# Designing a nanobody against a DUF86 domain-containing protein

The target is a DUF86 domain-containing protein from Methanosarcina acetivorans.

Target sequence: MRQEVIDKLELLEGYIAVLKDLQQYSFEEIEQNYVLRGAVERYLQISLECMLDIGEIIISMEKIKRPQSYKEIFRTLGENGILPETFARKIEPAVGFRNILVHMYAKVEVDKLYEKLQNGIEDMEDFIEYVARFLAERED

Starting nanobody, numbered sequentially along its chain: EVQLVESGGGLVQAGESLRLSCAASGSTARAYFMGWYRQPPGKQREGVAAIFRSGLAIYAESVKGRFAISKANAKNTVYLQMNSLRPEDTAVYYCKVFIGFQTYWGQGTQVTVSS

The two are predicted to dock like this:
């Protein structure tokens, strides 16, 4: 499980690098180019899913009671000291956005997509750092 | 096309040190993730140390406090300082580099620690 978390952190680093390259495009370019928009949607979606997968693996690895839904994963990590609680609360709404990307793709507003692209990636980088620090400090 | 050049392996006695290096060439992109893995005789390849883009390092429990991973971002080079070597550290050591959404493995370098 520790190596599985490391492998997913590696993958998330790669997804973030793609998202950073996509940040160079303007709102208008993303709005007007459905291929570019699709790339932004997909990489945001799989990055968020990767973060949730990491959270589930850690919850299992640490023998924490499994939450009933994806909505609770980040909060559970915060309550158990894997993430700072203030950070966990900050990123919790991203689960709702991921659900829209997965289930309601026709309702994704381009301005919200652009906002997440421009402002959400730093949180993903912080997530990696907190999880990596947890792993580095964990004795097993 | 990314190419990895590993160096620094060899035969040493227990308690001695070695320093491995691995340079990635053929890409202007900075590596997202770099690490060291090893394959002991008759065993599966296992993770030894990894260094994240931020510079934060993680280690396998068996090498913690003895090994140190570091990197030189300008050269896409990763290092593994191996101190207080033990016979159980004997393995083929591989560097792993993740660049351009692709994983690259080094050719492997033999480390042999005699008692």
């Amino acid at each position: 499980m520790r190596q599985e978390v490391i492998d997913k952190l590696e993958l998330l680093e790669g997804y973030i690098a793609v998202l950073k390259d996509l940040q160079q495009y303007s709102f208008e370019e993303i709005e007007q180019n459905y291929v570019l928009r699709g790339a932004v949607e997909r990489y945001l979606q799989i990055s968020l899913e990767c973060m949730l997968d990491i959270g589930e693996i850690i919850i299992s690895m640490e023998k924490i009671k499994r939450p009933q839904s994806y909505k609770e994963i980040f909060r559970t990590l915060g309550e158990n000291g894997i993430l700072p609680e203030t950070f966990a609360r900050k990123i919790e709404p991203a689960v709702g956005f991921r659900n829209i990307l997965v289930h309601m793709y026709a309702k994704v507003e381009v301005d919200k997509l652009y906002e997440k692209l421009q402002n959400g990636i730093e949180d993903m980088e912080d997530f990696i750092e907190y999880v990596a620090r947890f792993l580095a400090e964990r004795e097993d | 096309e990314v190419q990895l050049v590993e160096s620094g392996g060899g035969l040493v006695q227990a308690g001695e040190s070695l320093r491995l290096s691995c340079a990635a060439s053929g890409s202007t992109a900075r590596a997202y993730f770099m690490g060291w893995y090893r394959q002991p005789p008759g065993k599966q390849r296992e993770g030894v140390a990894a260094i994240f883009r931020s510079g934060l390092a993680i280690y396998a429990e068996s090498v913690k406090g003895r090994f140190a991973i570091s990197k030189a971002n300008a050269k896409n080079t990763v290092y593994l300082q191996m101190n207080s070597l033990r016979p159980e550290d004997t393995a083929v050591y591989y560097c792993k580099v993740f660049i351009g959404f692709q994983t690259y493995w080094g050719q492997g370098t033999q480390v042999t620690v005699s008692s």

All structures and binding effects here are computed predictions, with no experimental measurements behind them.

## 1. Phe33→His

Replacing Phe33 with histidine in the nanobody's CDR1 greatly improves the modelled interface. Phenylalanine rests against the target's Ile6 and Glu10. Histidine gives up Ile6 but stays against Glu10 and hydrogen bonds to both Glu10 and Glu13, suggesting that these acidic helix residues prefer a ring with polar nitrogens.

Nearby, the binder's Arg30 gains a salt bridge to target Asp21 and its Tyr32 a hydrogen bond to target Lys20, while its Arg53 loses a backbone hydrogen bond to Glu13. This variant becomes the parent sequence.

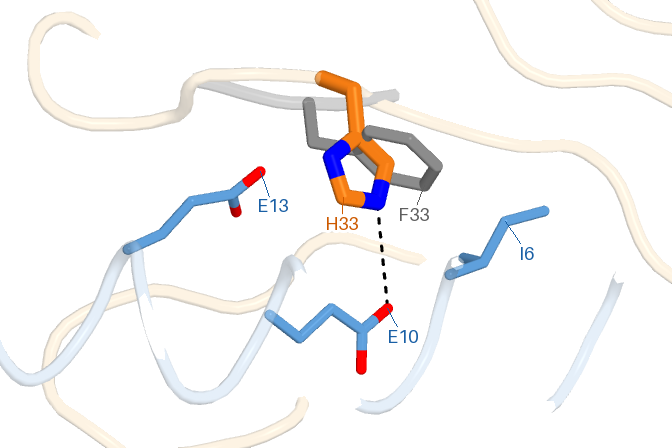
Phe33→His, with the old binder laid onto the new pose, the old side chain gray, the new one orange, and target Ile6, Glu10 and Glu13 blue. The close-ups each come from a single predicted structure, whose polar contacts are dashed; the text goes by what most predictions agree on, which may be fewer bonds.

## 2. Tyr59→Trp

With tryptophan in place of Tyr59 in CDR2, the modelled interface deteriorates sharply. The tyrosine has no steady contact with the target in the parent, yet the variant yields no reliable pose. Lost contacts cannot explain this, though the larger ring may disturb the nanobody's own structure. The parent sequence is kept.

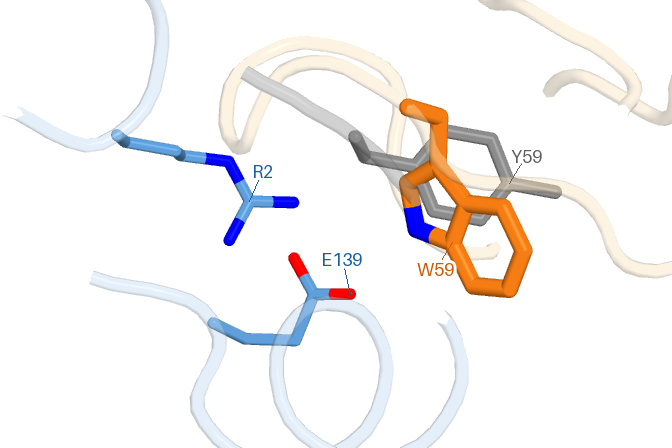
Tyr59→Trp, shown with target Arg2 and Glu139.

## 3. Phe101→Tyr

The CDR3 substitution Phe101→Tyr makes the modelled interface deteriorate. Phenylalanine lies across the target's Gly14, Tyr15 and Val18, whereas tyrosine holds only Val18. Glycine leaves an open patch on a helix where a flat ring can settle, and the added hydroxyl may spoil that fit. A new contact between binder Ile58 and target Ile6 does not compensate, so Phe101 stays.

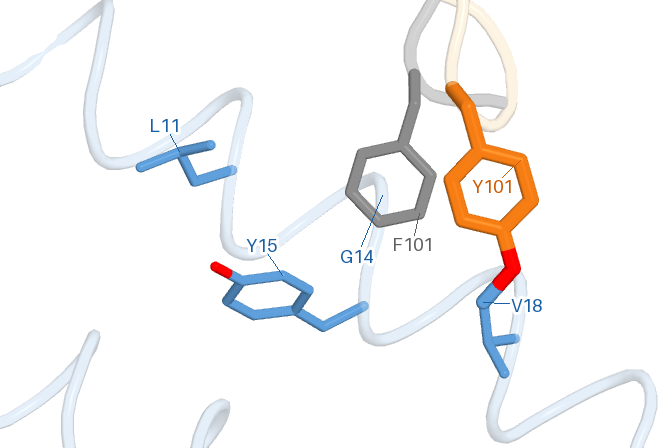
Phe101→Tyr, shown with target Leu11, Gly14, Tyr15 and Val18.

## 4. Phe98→Gln

Changing Phe98 to glutamine, also in CDR3, improves the modelled interface. Both side chains lean on the target's Glu10, but glutamine also hydrogen bonds to that residue's backbone. Adding a polar interaction while preserving the packing plausibly accounts for the gain. Gln98 joins His33 in the parent sequence.

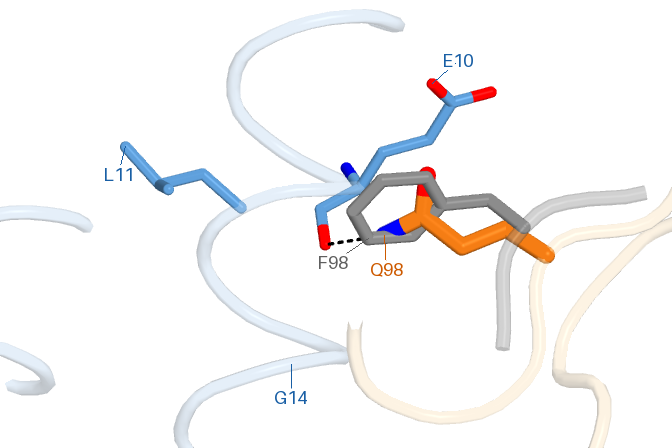
Phe98→Gln, shown with target Glu10, Leu11 and Gly14.

## 5. Leu56→Ile and Gln98→Phe

This variant combines Leu56→Ile in CDR2 with a return from Gln98 to phenylalanine, and the modelled interface improves. Isoleucine touches the same target residues as leucine, Ala132 and Arg133, while Phe98 keeps the packing on Glu10 without the hydrogen bond. The binder's Tyr32 now reaches target Ile128 and its framework Tyr37 meets Met1 and Gln3, although the salt bridge from its Arg30 to Asp21 disappears.

The result differs from variant 1 only at position 56, which points to isoleucine as useful. Its branch close to the backbone may seat CDR2 better against the target's helix. The new parent sequence carries His33 and Ile56, with the original Phe98 restored.

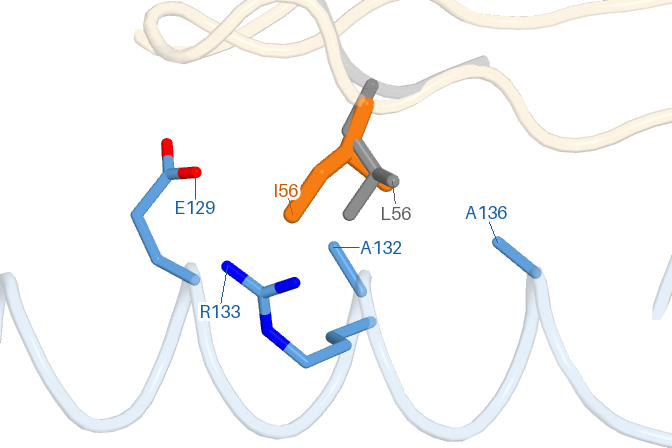
Leu56→Ile, shown with target Glu129, Ala132, Arg133 and Ala136.

## 6. His33→Met

Methionine at CDR1 position 33 causes a large deterioration of the modelled interface. Like the original phenylalanine, it lies against the target's Ile6 and Glu10 but lacks histidine's hydrogen bonds to Glu10 and Glu13. The neighboring binder residue Tyr32 also loses its hydrogen bond and packing with target Glu125. Nonpolar contact appears to be a poor replacement for polar bonding here, and the parent sequence keeps His33.

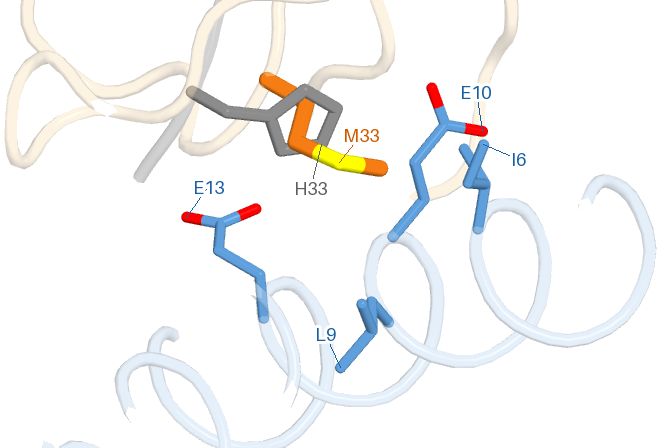
His33→Met, shown with target Ile6, Leu9, Glu10 and Glu13.

## 7. Ile58→Leu

Swapping Ile58 for leucine in CDR2 leaves the modelled interface about as good as before. Isoleucine covers the target's Ala132, Leu135 and Ala136; leucine lets go of Ala132 and picks up Met1 and Ile6. Meanwhile, binder Tyr37 loses Met1, and binder Lys64 loses its hydrogen bond to the backbone of target Arg138. This nonpolar patch seems to accept either isomer, and Ile58 is retained.

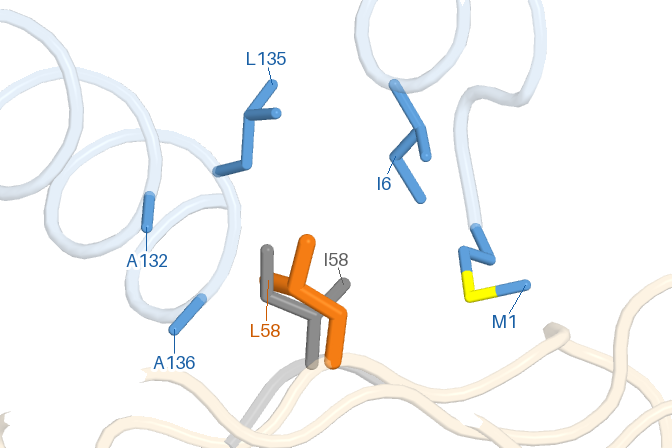
Ile58→Leu, shown with target Met1, Ile6, Ala132, Leu135 and Ala136.

## 8. Ala50→Phe

When Ala50 in CDR2 becomes phenylalanine, the modelled interface holds roughly level. Alanine only grazes the target's Met1, while the ring reaches Ile6. The binder's Ile58 and Tyr59 gain contacts with target Arg2, but its Tyr37 no longer packs against Met1 and Gln3. The extra bulk seems to trade one set of contacts for another, and the parent sequence is unchanged.

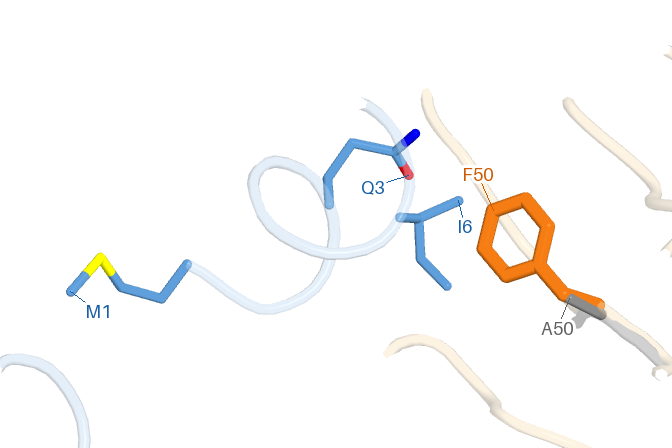
Ala50→Phe, shown with target Met1, Gln3 and Ile6.

## 9. Ile56→Arg

The modelled interface deteriorates severely with Ile56→Arg in CDR2. Isoleucine sits against the target's Ala132 and Arg133, whereas the arginine variant has no dependable pose. A long, positive side chain is probably ill suited to a spot beside another arginine that accommodates both leucine and isoleucine. Ile56 remains.

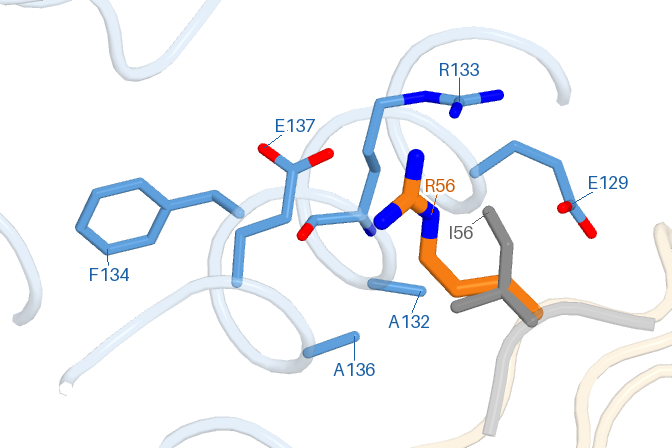
Ile56→Arg, with the variant laid onto the parent's pose beside target Glu129, Ala132, Arg133, Phe134, Ala136 and Glu137.

## 10. Arg53→Leu

Substituting leucine for Arg53 in CDR2 brings a steep deterioration of the modelled interface. Arginine lies near the target's Lys20, a like charge, but also makes a backbone hydrogen bond with Glu129. Leucine makes no lasting contact, and binder Tyr32 stops packing against target Glu125 and Ile128.

Removing an apparent charge clash therefore need not help. Arginine may suit the acidic surroundings of Glu125 and Glu129, or may support the loop's shape. It stays in the parent sequence.

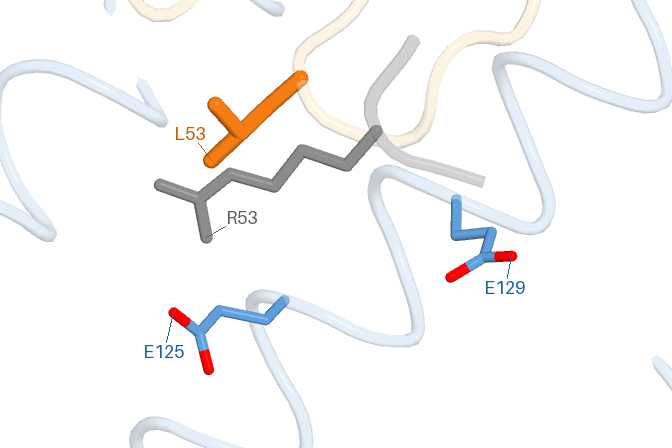
Arg53→Leu, shown with target Glu125 and Glu129.

## 11. Tyr59→Gly and Lys96→Arg

Pairing Tyr59→Gly in CDR2 with Lys96→Arg in CDR3 makes the modelled interface deteriorate substantially. Tyr59 only brushes the target's Met1, and glycine gains a backbone hydrogen bond with Arg2. Arg96 preserves lysine's salt bridge to target Glu10.

The losses lie elsewhere: binder Tyr32 leaves target Ile128, and binder Tyr37 loses Met1 and its hydrogen bond to Gln3, although binder Arg53 gains a salt bridge to Glu125. Glycine's flexibility or arginine's bulk could be responsible, but this variant cannot separate them. Neither is carried forward.

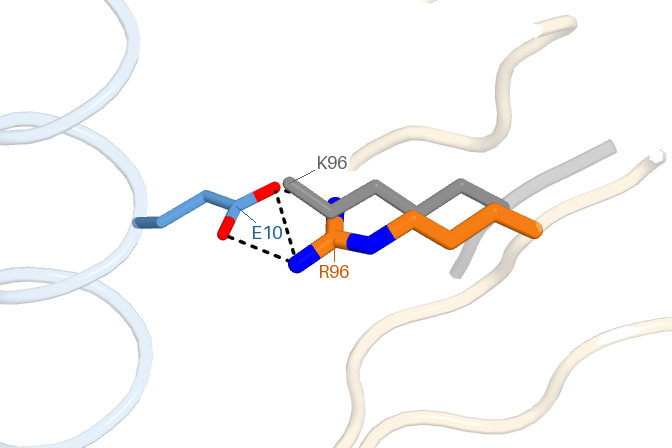
Lys96→Arg, shown with target Glu10.

## 12. Phe98→His

Histidine in place of Phe98 in CDR3 leaves the modelled interface essentially level. Like glutamine earlier, it keeps the packing on target Glu10 and adds a hydrogen bond to its backbone. This time, however, the binder's His33 loses its own hydrogen bond to Glu10, which may cancel the benefit. The parent sequence keeps Phe98.

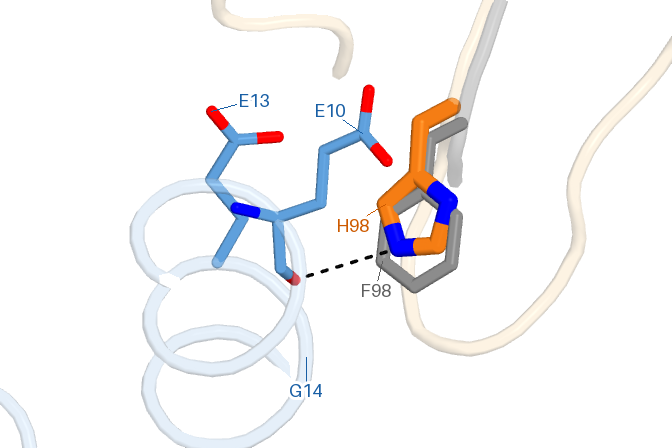
Phe98→His, shown with target Glu10, Glu13 and Gly14.

## 13. Lys96→Val

With Lys96→Val in CDR3, the modelled interface deteriorates drastically. Lysine forms a salt bridge with the target's Glu10, which short, uncharged valine cannot supply, and no trustworthy pose emerges. The charge pair probably helps anchor the nanobody, although variant 11 shows that preserving it is no guarantee. Lys96 is retained.

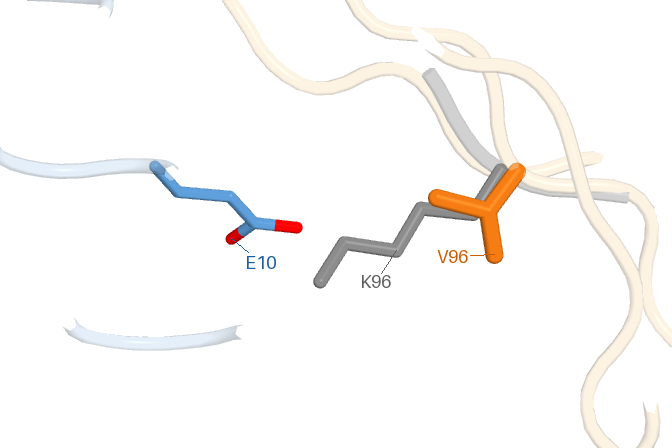
Lys96→Val, with the variant laid onto the parent's pose beside target Glu10.

## 14. Arg53→Ala and Phe101→Asn

Making Arg53→Ala in CDR2 together with Phe101→Asn in CDR3 leads to a major deterioration of the modelled interface. The pose shifts, and position 53 trades its backbone hydrogen bond with target Glu129 for one with Glu13. Asn101 leaves the Gly14 and Tyr15 patch to touch Val18 and hydrogen bond to Asp21, while binder Tyr32 loses target Glu125 and Ile128.

Both positions have fared poorly when changed alone, so either substitution could contribute. The parent sequence stands.

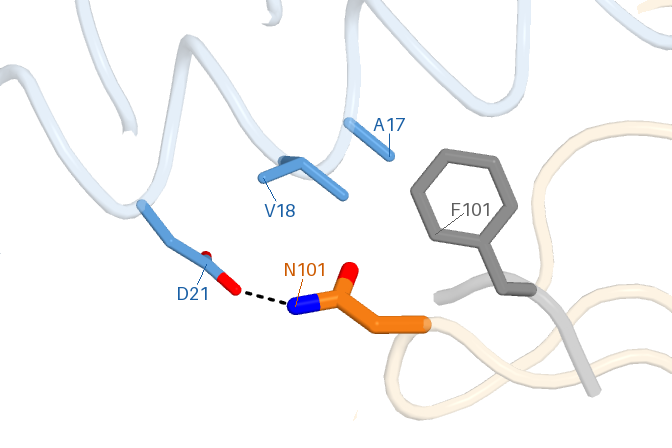
Phe101→Asn, with the old binder laid onto the new pose beside target Ala17, Val18 and Asp21.

## 15. Ala57→Glu

Introducing glutamate at Ala57 in CDR2 causes the modelled interface to deteriorate. Both residues make only glancing contact with the target's Ala136, so local contacts offer little explanation. Farther away, binder Arg30 regains its salt bridge to target Asp21, while binder Tyr32 and Tyr37 lose Ile128 and Met1, respectively. Ala57 stays.

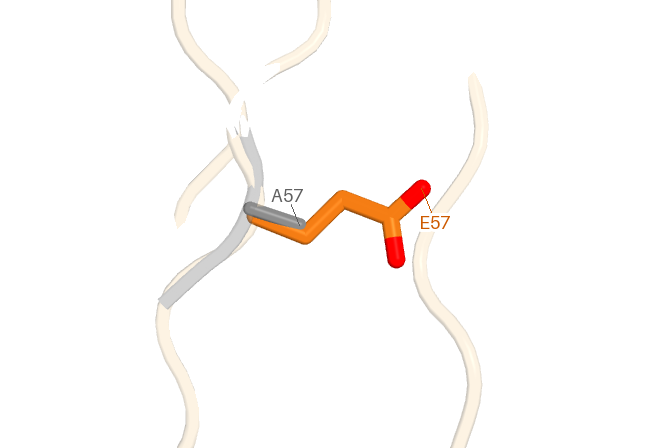
Ala57→Glu, with no target residue close enough to be drawn.

## 16. His33→Met and Ile58→Asp

Under His33→Met in CDR1 and Ile58→Asp in CDR2, the modelled interface deteriorates heavily. The nanobody adopts a different pose, with Met33 against target Ala136 and the histidine's bonds to Glu10 and Glu13 gone. Asp58 exchanges the nonpolar Ala132, Leu135 and Ala136 patch for a salt bridge to Arg133, near the like charge of Glu137. Met33 is already very damaging alone, so aspartate's share is unclear. Neither substitution is kept.

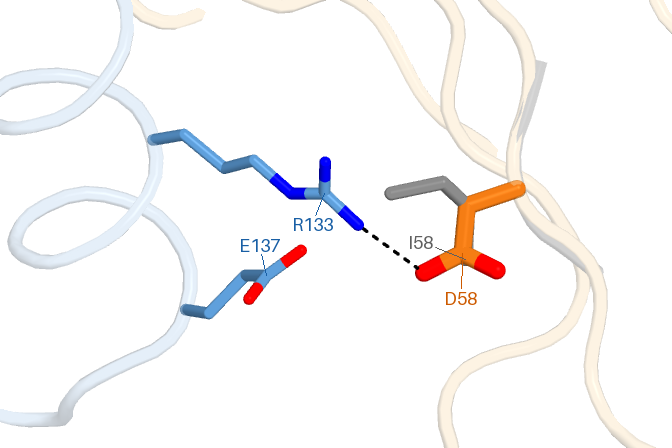
Ile58→Asp, with the old binder laid onto the new pose beside target Arg133 and Glu137.

## 17. His33→Phe and Ile58→Asp

Restoring phenylalanine at position 33 alongside Ile58→Asp produces a large deterioration of the modelled interface. Again the pose differs from the parent's: Phe33 scarcely reaches target Ala136, and Asp58 pairs with Arg133. That salt bridge apparently cannot make up for losing both the histidine's hydrogen bonds and the isoleucine's packing. The parent sequence is kept.

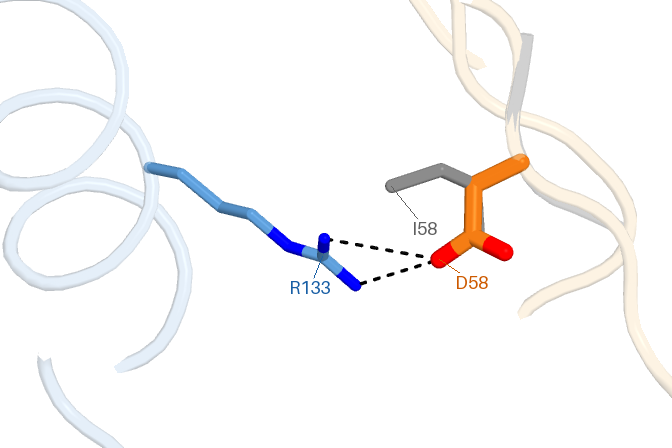
Ile58→Asp, with the old binder laid onto the new pose beside target Arg133.

## The resulting design

The best design overall is variant 5, which differs from the start by Phe33→His and Leu56→Ile. Its modelled interface is greatly improved over the starting one and is predicted with confidence.

Final sequence: EVQLVESGGGLVQAGESLRLSCAASGSTARAYHMGWYRQPPGKQREGVAAIFRSGIAIYAESVKGRFAISKANAKNTVYLQMNSLRPEDTAVYYCKVFIGFQTYWGQGTQVTVSS

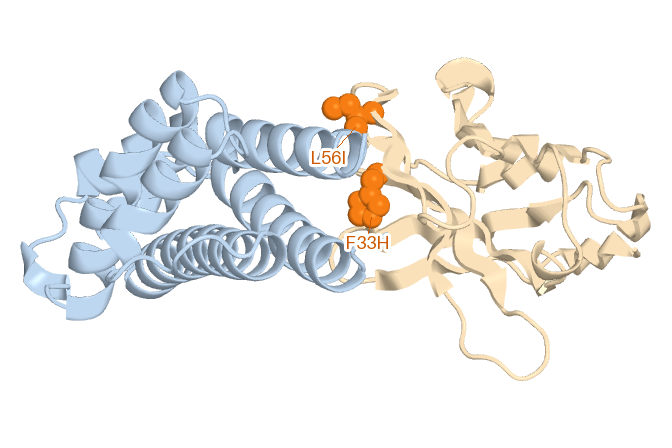
The whole final complex, with the target pale blue, the binder pale orange, and the side chains that differ from the start as orange spheres.

## What this target wants from a binder

The predictions favor polar partners for the target's Glu10 and Glu13: a hydrogen-bonding histidine at binder position 33 and a positively charged lysine at 96. Position 98 is more forgiving, with phenylalanine, glutamine and histidine all packing on Glu10. At 101, phenylalanine is preferred to tyrosine over the target's Gly14 and Tyr15.

Around the target's Ala132, Leu135 and Ala136, the models favor aliphatic side chains, with isoleucine at binder position 56 and either isoleucine or leucine at 58. Arg53 is best retained despite the nearby target Lys20. The binder's Tyr32, against Glu125 and Ile128, and Tyr37, against Met1 and Gln3, often lose contacts in poorer variants, so they are worth watching whenever another position changes. Binder Phe52 adds packing on Leu9, Ile128 and Ala132, while Ser54 and Lys64 hydrogen bond to Glu129 and the Arg138 backbone, though none of these five binder residues is tested by substitution.

The predictions argue against nonpolar replacements at binder positions 33, 53 and 96, and against arginine at 56, glutamate at 57 and tryptophan at 59. They favor a new contact only when the surrounding interface stays largely intact.